# Side-chain swaps in a minibinder against a bacterial hydrolase

The target is a bacterial hydrolase, or possibly one domain of it. Its site consists mostly of loops around a short helical stretch, and mixes nonpolar side chains with charged ones.

Target sequence: MSTALIIVDIQNDYFKNGRMELVNPDKAATNAAKVLDWFRQNNKENIFHVQHIAADPALGFFLPDTKGAEIHETVQPLENEIMIIKHFPNSFLETDLESKLKEKGITKVIVVGMMTHMCIDATVRAAVDLGYETTLIEDACATRDMSYEGKTVTAEQVHYAFVSALNGMYCDVKSTEDFLQQN

Starting sequence of the 70-residue binder: TEMDALEAEHLREHVAAGSKEDAIVVSQRKLPKTQALLAKLEAQGDGKPQTELDIRRAREIIRSARWFMQ

Backbone model:
Amino acid sequence: MSTALIIVDIQNDYFKNGRMELVNPDKAATNAAKVLDWFRQNNKENIFHVQHIAADPALGFFLPDTKGAEIHETVQPLENEIMIIKHFPNSFLETDLESKLKEKGITKVIVVGMMTHMCIDATVRAAVDLGYETTLIEDACATRDMSYEGKTVTAEQVHYAFVSALNGMYCDVKSTEDFLQQN
Amino acid sequence: TEMDALEAEHLREHVAAGSKEDAIVVSQRKLPKTQALLAKLEAQGDGKPQTELDIRRAREIIRSARWFMQ
């Protein structure tokens, strides 16, 4: 199999009582778990969990050795699944993600996770720039409200602005249901 | 170094914070201290590699703190 699953930053700080709670993170995580379950049944050697650990304390969340930095139970890694630790939004930057993908002969990646506008956006663009055929499962991603100079953009608007920008030119965007029906 | 001590204190206080609101207060309190240290390091101008590294560290912390507090 030439396809890998990359699960980005589905970690406790993005959930209730976390330091950076997102909008509807549980729905996104449930969908990510469905994709993960499909890979566990059909392609179990090509599952990559990306965990963000803050490189500096001022980030304020995903701090080392905290509950908030732990991967959320909905996508709890199994012993045979690959862990990648990152310190920047781009999952390839200063990690062994690409070397491990190359070792396995991976040419296509399926991306799920958080946040849509940050680590997902950076990771998808990097994967495509590195030559991977890339699919984003949009309803397995979540983000938060954003604002600039007092102008608020809702999480839904942020999500679909970034998803639409990636779709076609960079990657193929699918729903969880479409992914599961097509496989 | 003075940068090492500041980072360690910052981390301890963030870990000890019981809520996001408390963590924001930590960042608000630490930001001016980091800015002052950055100004001191930039004025030092000694060309040493450790000084250059600490300048970059301080700048990164300031950026992260602002992002977290917004």
């Amino acid at each position: 199999m030439s396809t890998a699953l990359i699960i980005v930053d589905i970690q406790n700080d993005y959930f209730k009582n976390g330091r950076m709670e997102l909008v509807n993170p549980d729905k996104a995580a449930t969908n990510a778990a469905k994709v993960l379950d499909w890979f566990r049944q059909n392609n179990k050697e090509n599952i990559f969990h990306v965990q963000h650990i803050a490189a500096d304390p001022a980030l304020g969340f995903f701090l080392p050795d905290t509950k908030g930095a732990e991967i959320h139970e909905t996508v709890q890694p199994l012993e045979n699944e690959i862990m990648i630790i990152k310190h920047f939004p781009n999952s390839f930057l200063e990690t062994d993600l690409e070397s491990k993908l190359k070792e396995k002969g991976i040419t296509k990646v399926i991306v799920v996770g958080m946040m849509t506008h940050m680590c997902i956006d950076a990771t998808v663009r990097a994967a495509v720039d590195l030559g991977y055929e890339t699919t984003l499962i949009e309803d397995a991603c979540a983000t938060r409200d954003m604002s600039y100079e007092g102008k608020t953009v809702t999480a839904e608007q942020v999500h679909y602005a970034f998803v639409s920008a990636l779709n076609g030119m960079y990657c193929d965007v699918k729903s969880t249901e479409d992914f599961l029906q097509q496989n | 170094t003075e940068m090492d001590a500041l980072e360690a204190e910052h981390l301890r206080e963030h870990v000890a914070a019981g809520s996001k609101e408390d963590a924001i207060v930590v960042s608000q309190r630490k930001l001016p201290k980091t800015q002052a240290l950055l100004a001191k390091l930039e004025a030092q101008g000694d060309g040493k590699p450790q000084t250059e590294l600490d300048i970059r560290r301080a700048r990164e912390i300031i950026r992260s703190a602002r992002w977290f507090m917004q």

Every structure and outcome here is computed, and none is measured. Each mutant is made from the baseline, the best design so far, and compared with it. All swaps are in the binder.

## S64N

S64, in binder helix 3, hydrogen-bonds to target D56 and rests against target A58. In which direction is S64N predicted to shift affinity?

In neither direction; affinity is likely unchanged, and serine stays. Asparagine keeps both contacts and reaches target L59, while binder E60 now lies near the like-charged target D56. These small effects may cancel.

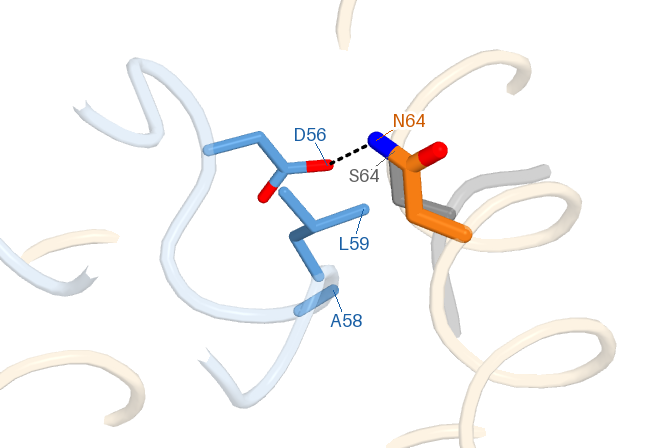
S64N is shown with the old side chain in gray, the new one in orange, and target D56, A58 and L59 in blue. The close-ups each come from a single predicted structure, whose polar contacts are dashed; only those that persist from model to model count as bonds in the text.

## V15S

V15, in binder helix 1, leans on target T66. Is V15S likely to harm binding?

No, it is likely neutral, and the baseline stands. Serine only grazes target R19, L63 and T66, which suggests that the valine contact contributes little.

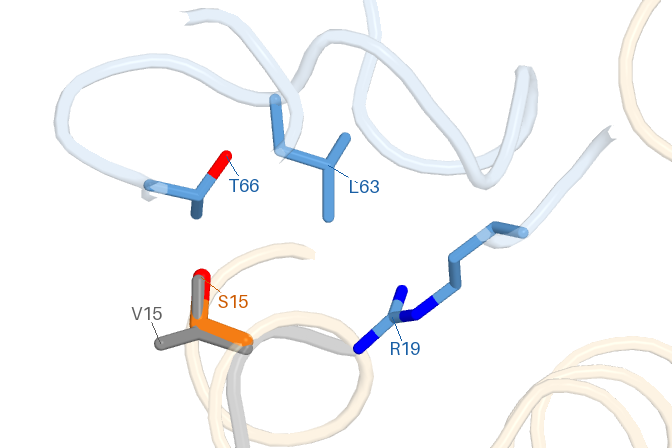
V15S is shown with target R19, L63 and T66.

## L11G

L11, in binder helix 1, lies against target P57 and P64. Would L11G be expected to bind any differently from the baseline?

No, essentially no differently in the prediction, so leucine remains. Glycine merely brushes target P57, so leucine's packing against the prolines seems dispensable.

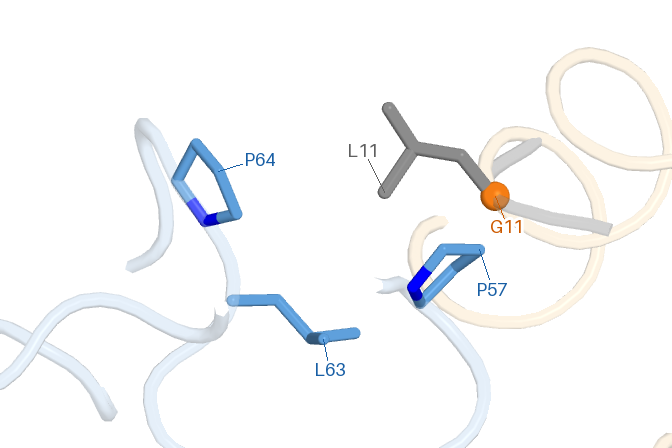
L11G is shown with target P57, L63 and P64.

## L11Y

The same binder leucine, touching target P57 and P64, now becomes tyrosine. Does predicted binding survive L11Y intact?

Yes, and it is predicted to improve, making this mutant the baseline. Tyrosine still meets target P57 and hydrogen-bonds to the backbone of target P64. That bond may explain the gain, since neither leucine nor glycine has a side chain able to form it.

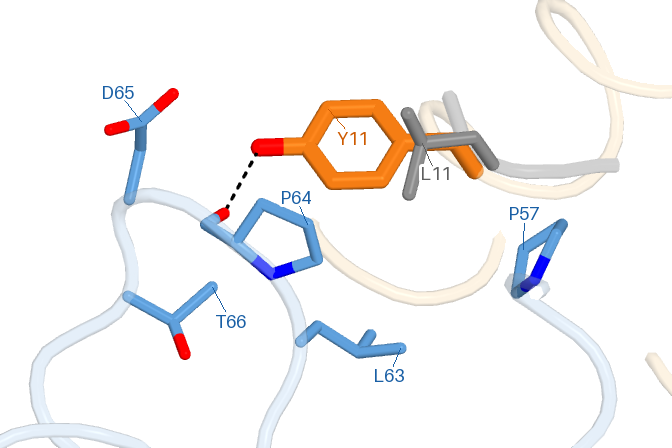
L11Y is shown with target P57, L63, P64, D65 and T66.

## I61W

I61, in binder helix 3, sits against target D56 and A58. How, does I61W change modelled binding?

It erodes modelled binding and is dropped. Tryptophan touches the same residues, and binder H14 gains a hydrogen bond to target R19. However, binder S64 loses its bond to target D56, and binder F68 leaves target M20. The bulky ring probably nudges helix 3 out of place.

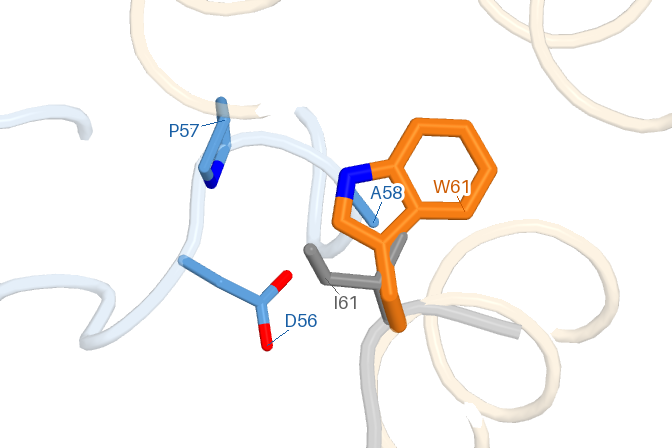
I61W is shown with target D56, P57 and A58.

## K20H and S64N

K20, in binder helix 2, rests on target R19, while binder S64 bonds to target D56 and touches A58. What happens to predicted affinity when K20H and S64N enter together?

Predicted affinity falls, and neither swap is kept. Histidine trades packing against target R19 for a bond to its backbone and contact with target M20. Asparagine again adds target L59, with binder E60 near target D56, and binder H14 gains contacts with target P57. S64N alone looks neutral on the earlier baseline, so suspicion falls on K20H, though it is not tested alone.

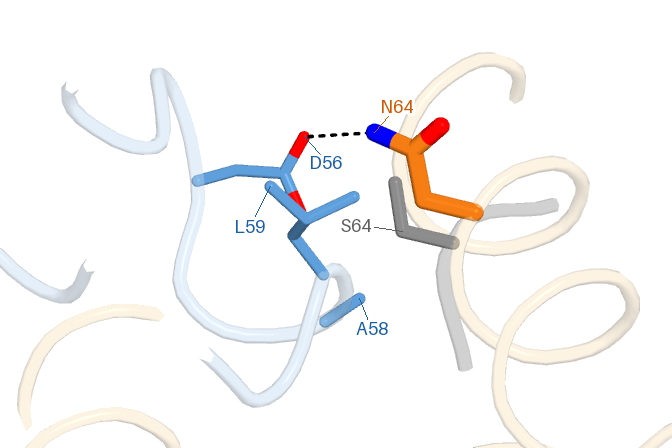
S64N is shown with target D56, A58 and L59.

## W67E

W67, in binder helix 3, nestles among target M20, L59, F61, M115 and M118. Which way is W67E expected to move affinity?

Downward; affinity likely drops steeply, and the swap is discarded. Glutamate forms a salt bridge with target R144 but gives up the tryptophan's packing. Binder F68 also loses target M20, and binder E60 nears target D56. A charge pair apparently cannot replace the burial of this greasy patch.

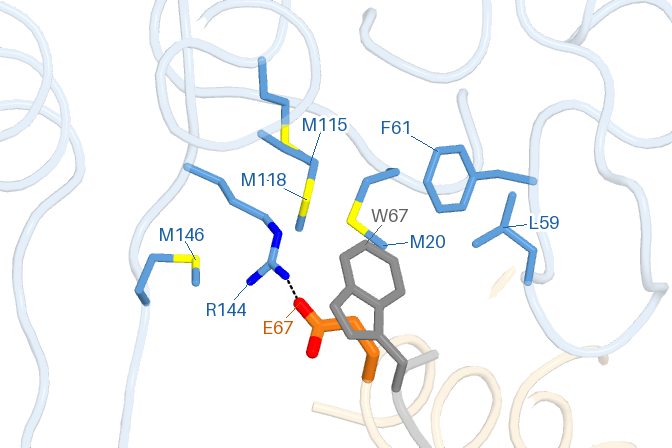
W67E is shown with target M20, L59, F61, M115, M118 and R144.

## K20R

Binder K20 lies along target R19. Is K20R likely to be harmful to binding?

No, it is likely beneficial, and it joins the baseline. Arginine keeps that packing, bonds to the backbone of target R19 and reaches target M20, despite the like charge of target R144 nearby. Histidine also makes the bond and reaches M20, so arginine's advantage may lie in being long enough to do so while still lying against R19.

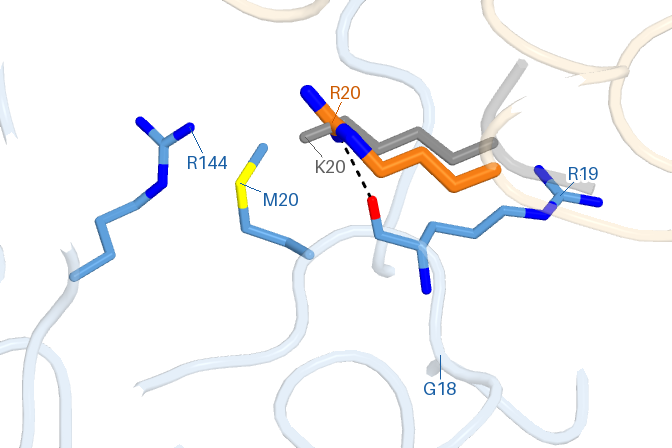
K20R is shown with target G18, R19, M20 and R144.

## A17L

A17, in a binder loop, hydrogen-bonds through its backbone to target R19. Would A17L change how the binder is predicted to hold the target?

Yes, it is predicted to bind more weakly, so alanine stays. The backbone bond persists and binder H14 gains a bond to target R19, so the contacts do not explain the loss.

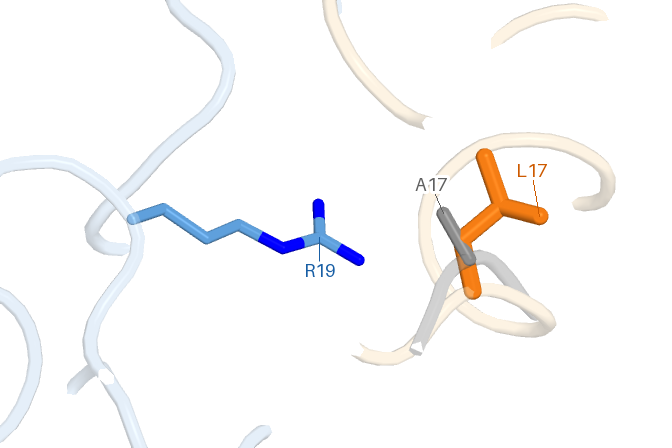
A17L is shown with target R19.

## F68E

F68, in binder helix 3, covers target M20, L59, G60 and F61. Does computed binding come through F68E intact?

No, computed binding weakens greatly, and the baseline stands. Glutamate touches target L59 and bonds to the backbone of G60, but abandons M20 and F61. Binder H14 shifts from target L63 toward P57 and A58, while binder R20 loses its bond to target R19 and binder A23 its contact there. The ring probably steadies the wider interface.

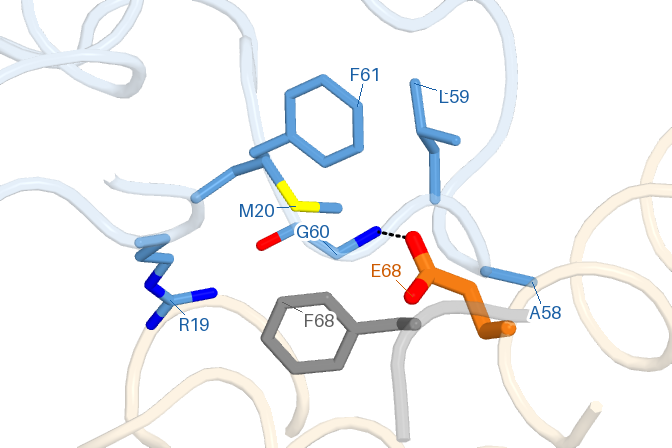
F68E is shown with target M20, L59, G60 and F61.

## A23E

A23, in binder helix 2, touches target R19. Briefly, what does A23E do to predicted binding?

It erodes predicted binding severely and is not kept. The mutant has no reliably modelled position on the target, so its contacts cannot be read. Although glutamate can pair with arginine, there may be room here only for a small side chain.

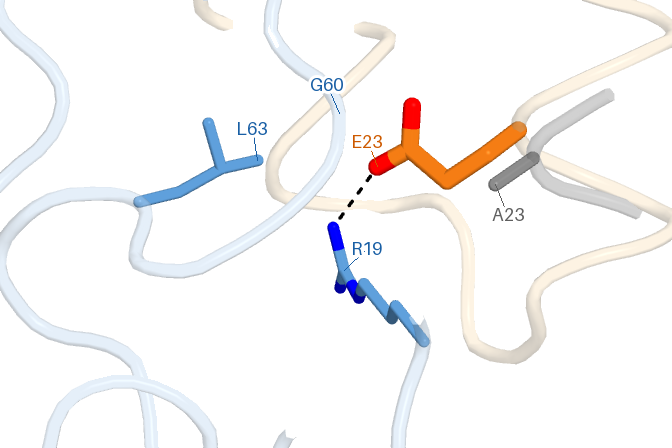
A23E is shown with target R19, G60 and L63.

## I61A and W67F

Binder I61 meets target D56 and A58, and binder W67 meets target M20, L59, F61, M115 and M118. What happens to computed affinity when I61A and W67F are introduced?

Computed affinity rises, and both swaps enter the baseline. Alanine only skims target D56 and A58, while phenylalanine retains target F61, M115 and M118. Binder H14, S64 and F68 gain packing against target G60, L59 and R19, respectively. Smaller side chains may let the binder settle closer, but neither swap can be credited separately.

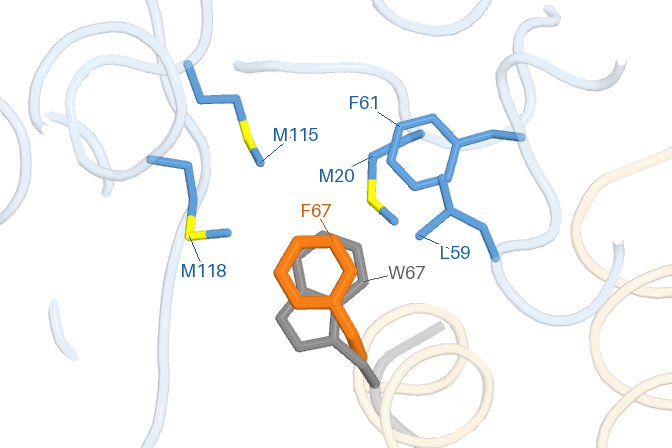
W67F is shown with target M20, L59, F61, M115 and M118.

## Y11K and F68S

Binder Y11 touches target P57 and bonds to the backbone of P64, while binder F68 now lies over target R19, L59, G60 and F61. In which direction are Y11K and F68S together predicted to shift affinity?

Downward; affinity likely drops a long way, and both are discarded. No trustworthy bound arrangement emerges. Removing either aromatic ring could be responsible, and this mutant cannot separate them.

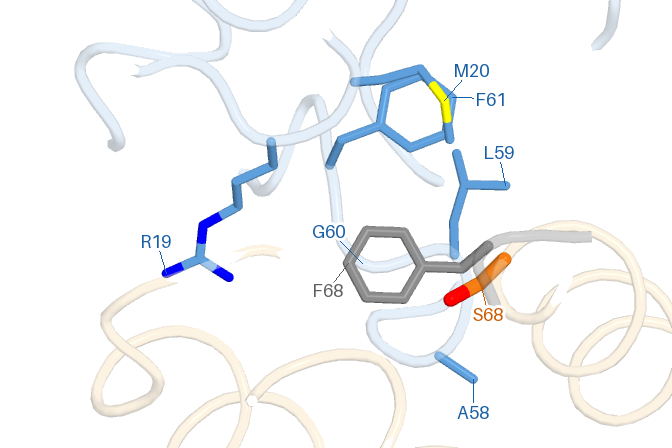
F68S is shown with target R19, L59, G60 and F61.

## A17M

Binder A17 still bonds through its backbone to target R19. Is A17M likely to hurt binding?

No, it is likely neutral, and alanine remains. The backbone bond holds, binder H14 gains a bond to target R19, and binder A23 loses touch with that arginine. Flexible methionine may fit more easily than branched leucine, though the two are tested on different baselines.

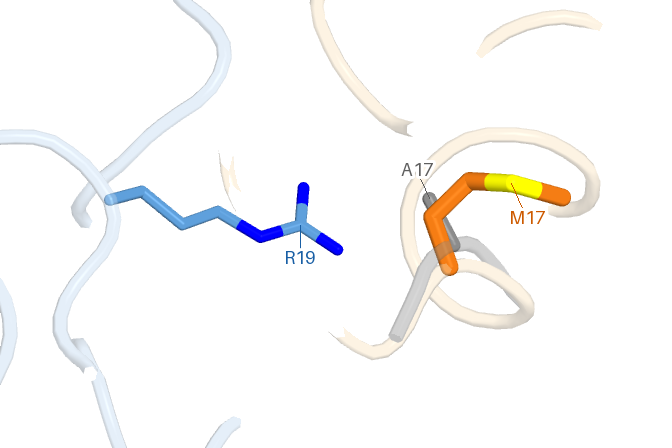
A17M is shown with target R19.

## F68D

Binder F68 presses against target R19, L59, G60 and F61. Would F68D be expected to bind differently from the baseline?

Yes, it is expected to bind far more weakly, so phenylalanine stays. The binder cannot be placed on the target with confidence. As with glutamate, a charged group seems a poor substitute for a broad nonpolar ring.

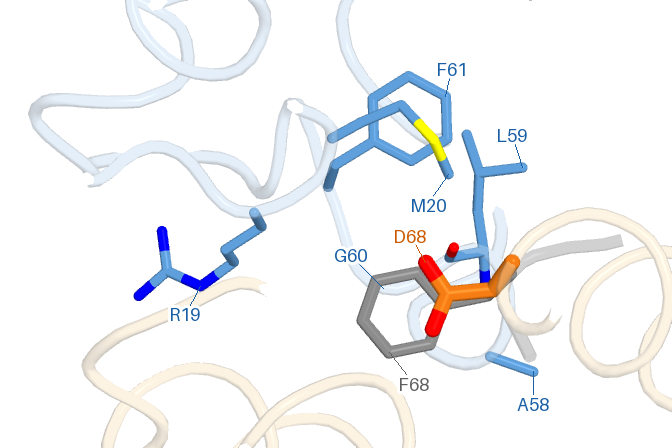
F68D is shown with target R19, L59, G60 and F61.

## H10I

H10, in binder helix 1, rests on target P57 and A58. Does modelled binding survive H10I intact?

Yes, and modelled binding improves, so this mutant becomes the baseline. Isoleucine touches the same residues. Its hydrocarbon side chain plausibly suits proline and alanine better than polar histidine does.

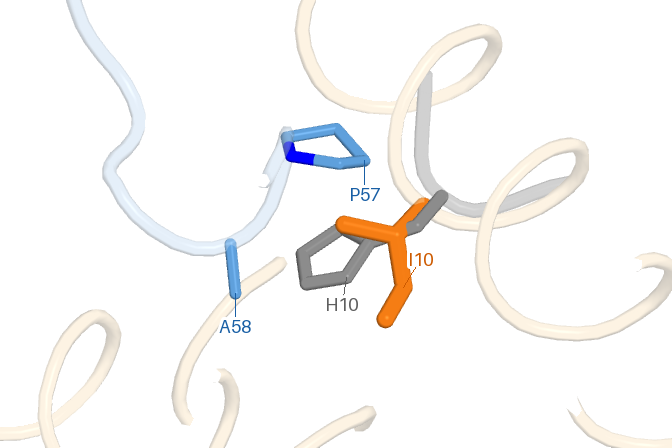
H10I is shown with target P57 and A58.

## E21A

E21, in binder helix 2, makes no lasting contact with the target. In short, how does E21A change predicted binding?

It leaves predicted binding as is and is not carried forward. Alanine likewise has no consistent partner, which probably explains the indifference. Binder Q70 gains a bond to the backbone of target S147, without evident benefit.

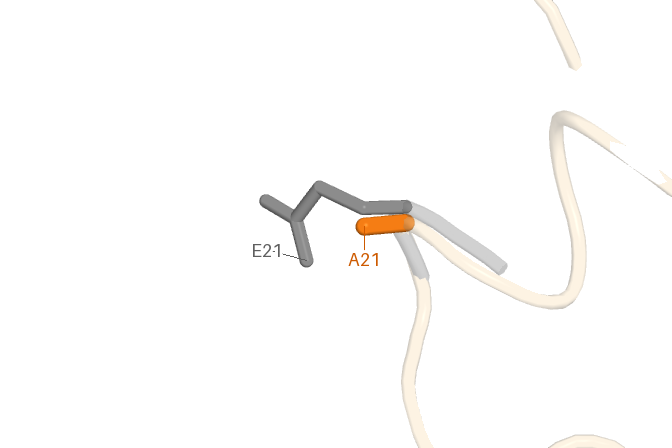
E21A is shown with no target residue close enough to draw.

## E60V

E60, in binder helix 3, lies against target D56, bringing negative charges together. What happens to expected affinity with E60V?

Expected affinity holds steady, and glutamate stays. Valine keeps the packing without the repulsion, but binder A61 loses its backbone bond to target D56, perhaps offsetting the relief.

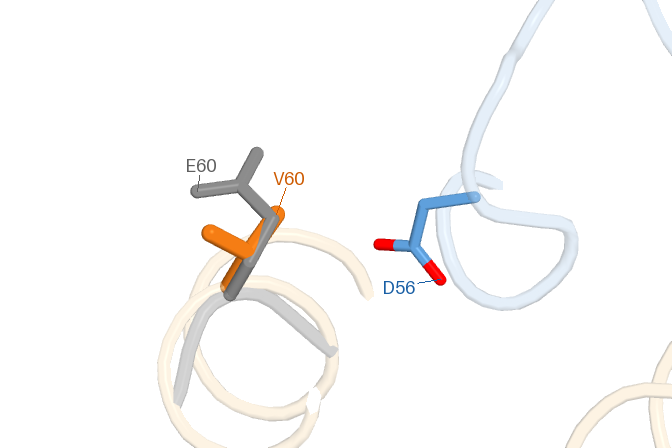
E60V is shown with target D56.

## H10I, L11Y, K20R, I61A and W67F together

The best design overall carries these five swaps. It is predicted to bind far better than the start, and its interface is modelled with confidence.

Final sequence: TEMDALEAEIYREHVAAGSREDAIVVSQRKLPKTQALLAKLEAQGDGKPQTELDIRRAREAIRSARFFMQ

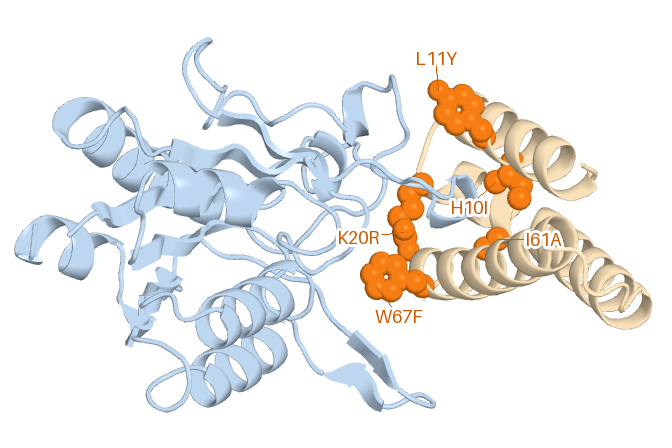
The whole final complex is shown with the target in pale blue, the binder in pale orange, and side chains that differ from the start as orange spheres.

## What this target wants from a binder

The predictions favor aromatic side chains at binder positions 67 and 68. Binder F67 meets target F61 and M118, while binder F68 spans target R19, M20, L59, G60 and F61. Phenylalanine at 67 is favored together with a small alanine at 61, near where binder S64 bonds to target D56.

Around this core, they favor a nonpolar isoleucine at binder position 10 against target P57 and A58. They also favor side chains that both pack and bond to the target's backbone: tyrosine at 11 for target P64, and arginine at 20 for target R19. Binder positions 15, 21 and 60 tolerate the swaps tried.

The predictions argue most strongly against acidic residues at binder positions 23, 67 and 68, even where a salt bridge or hydrogen bond forms. They also disfavor tryptophan at 61, leucine at 17, and the pairings of K20H with S64N and Y11K with F68S.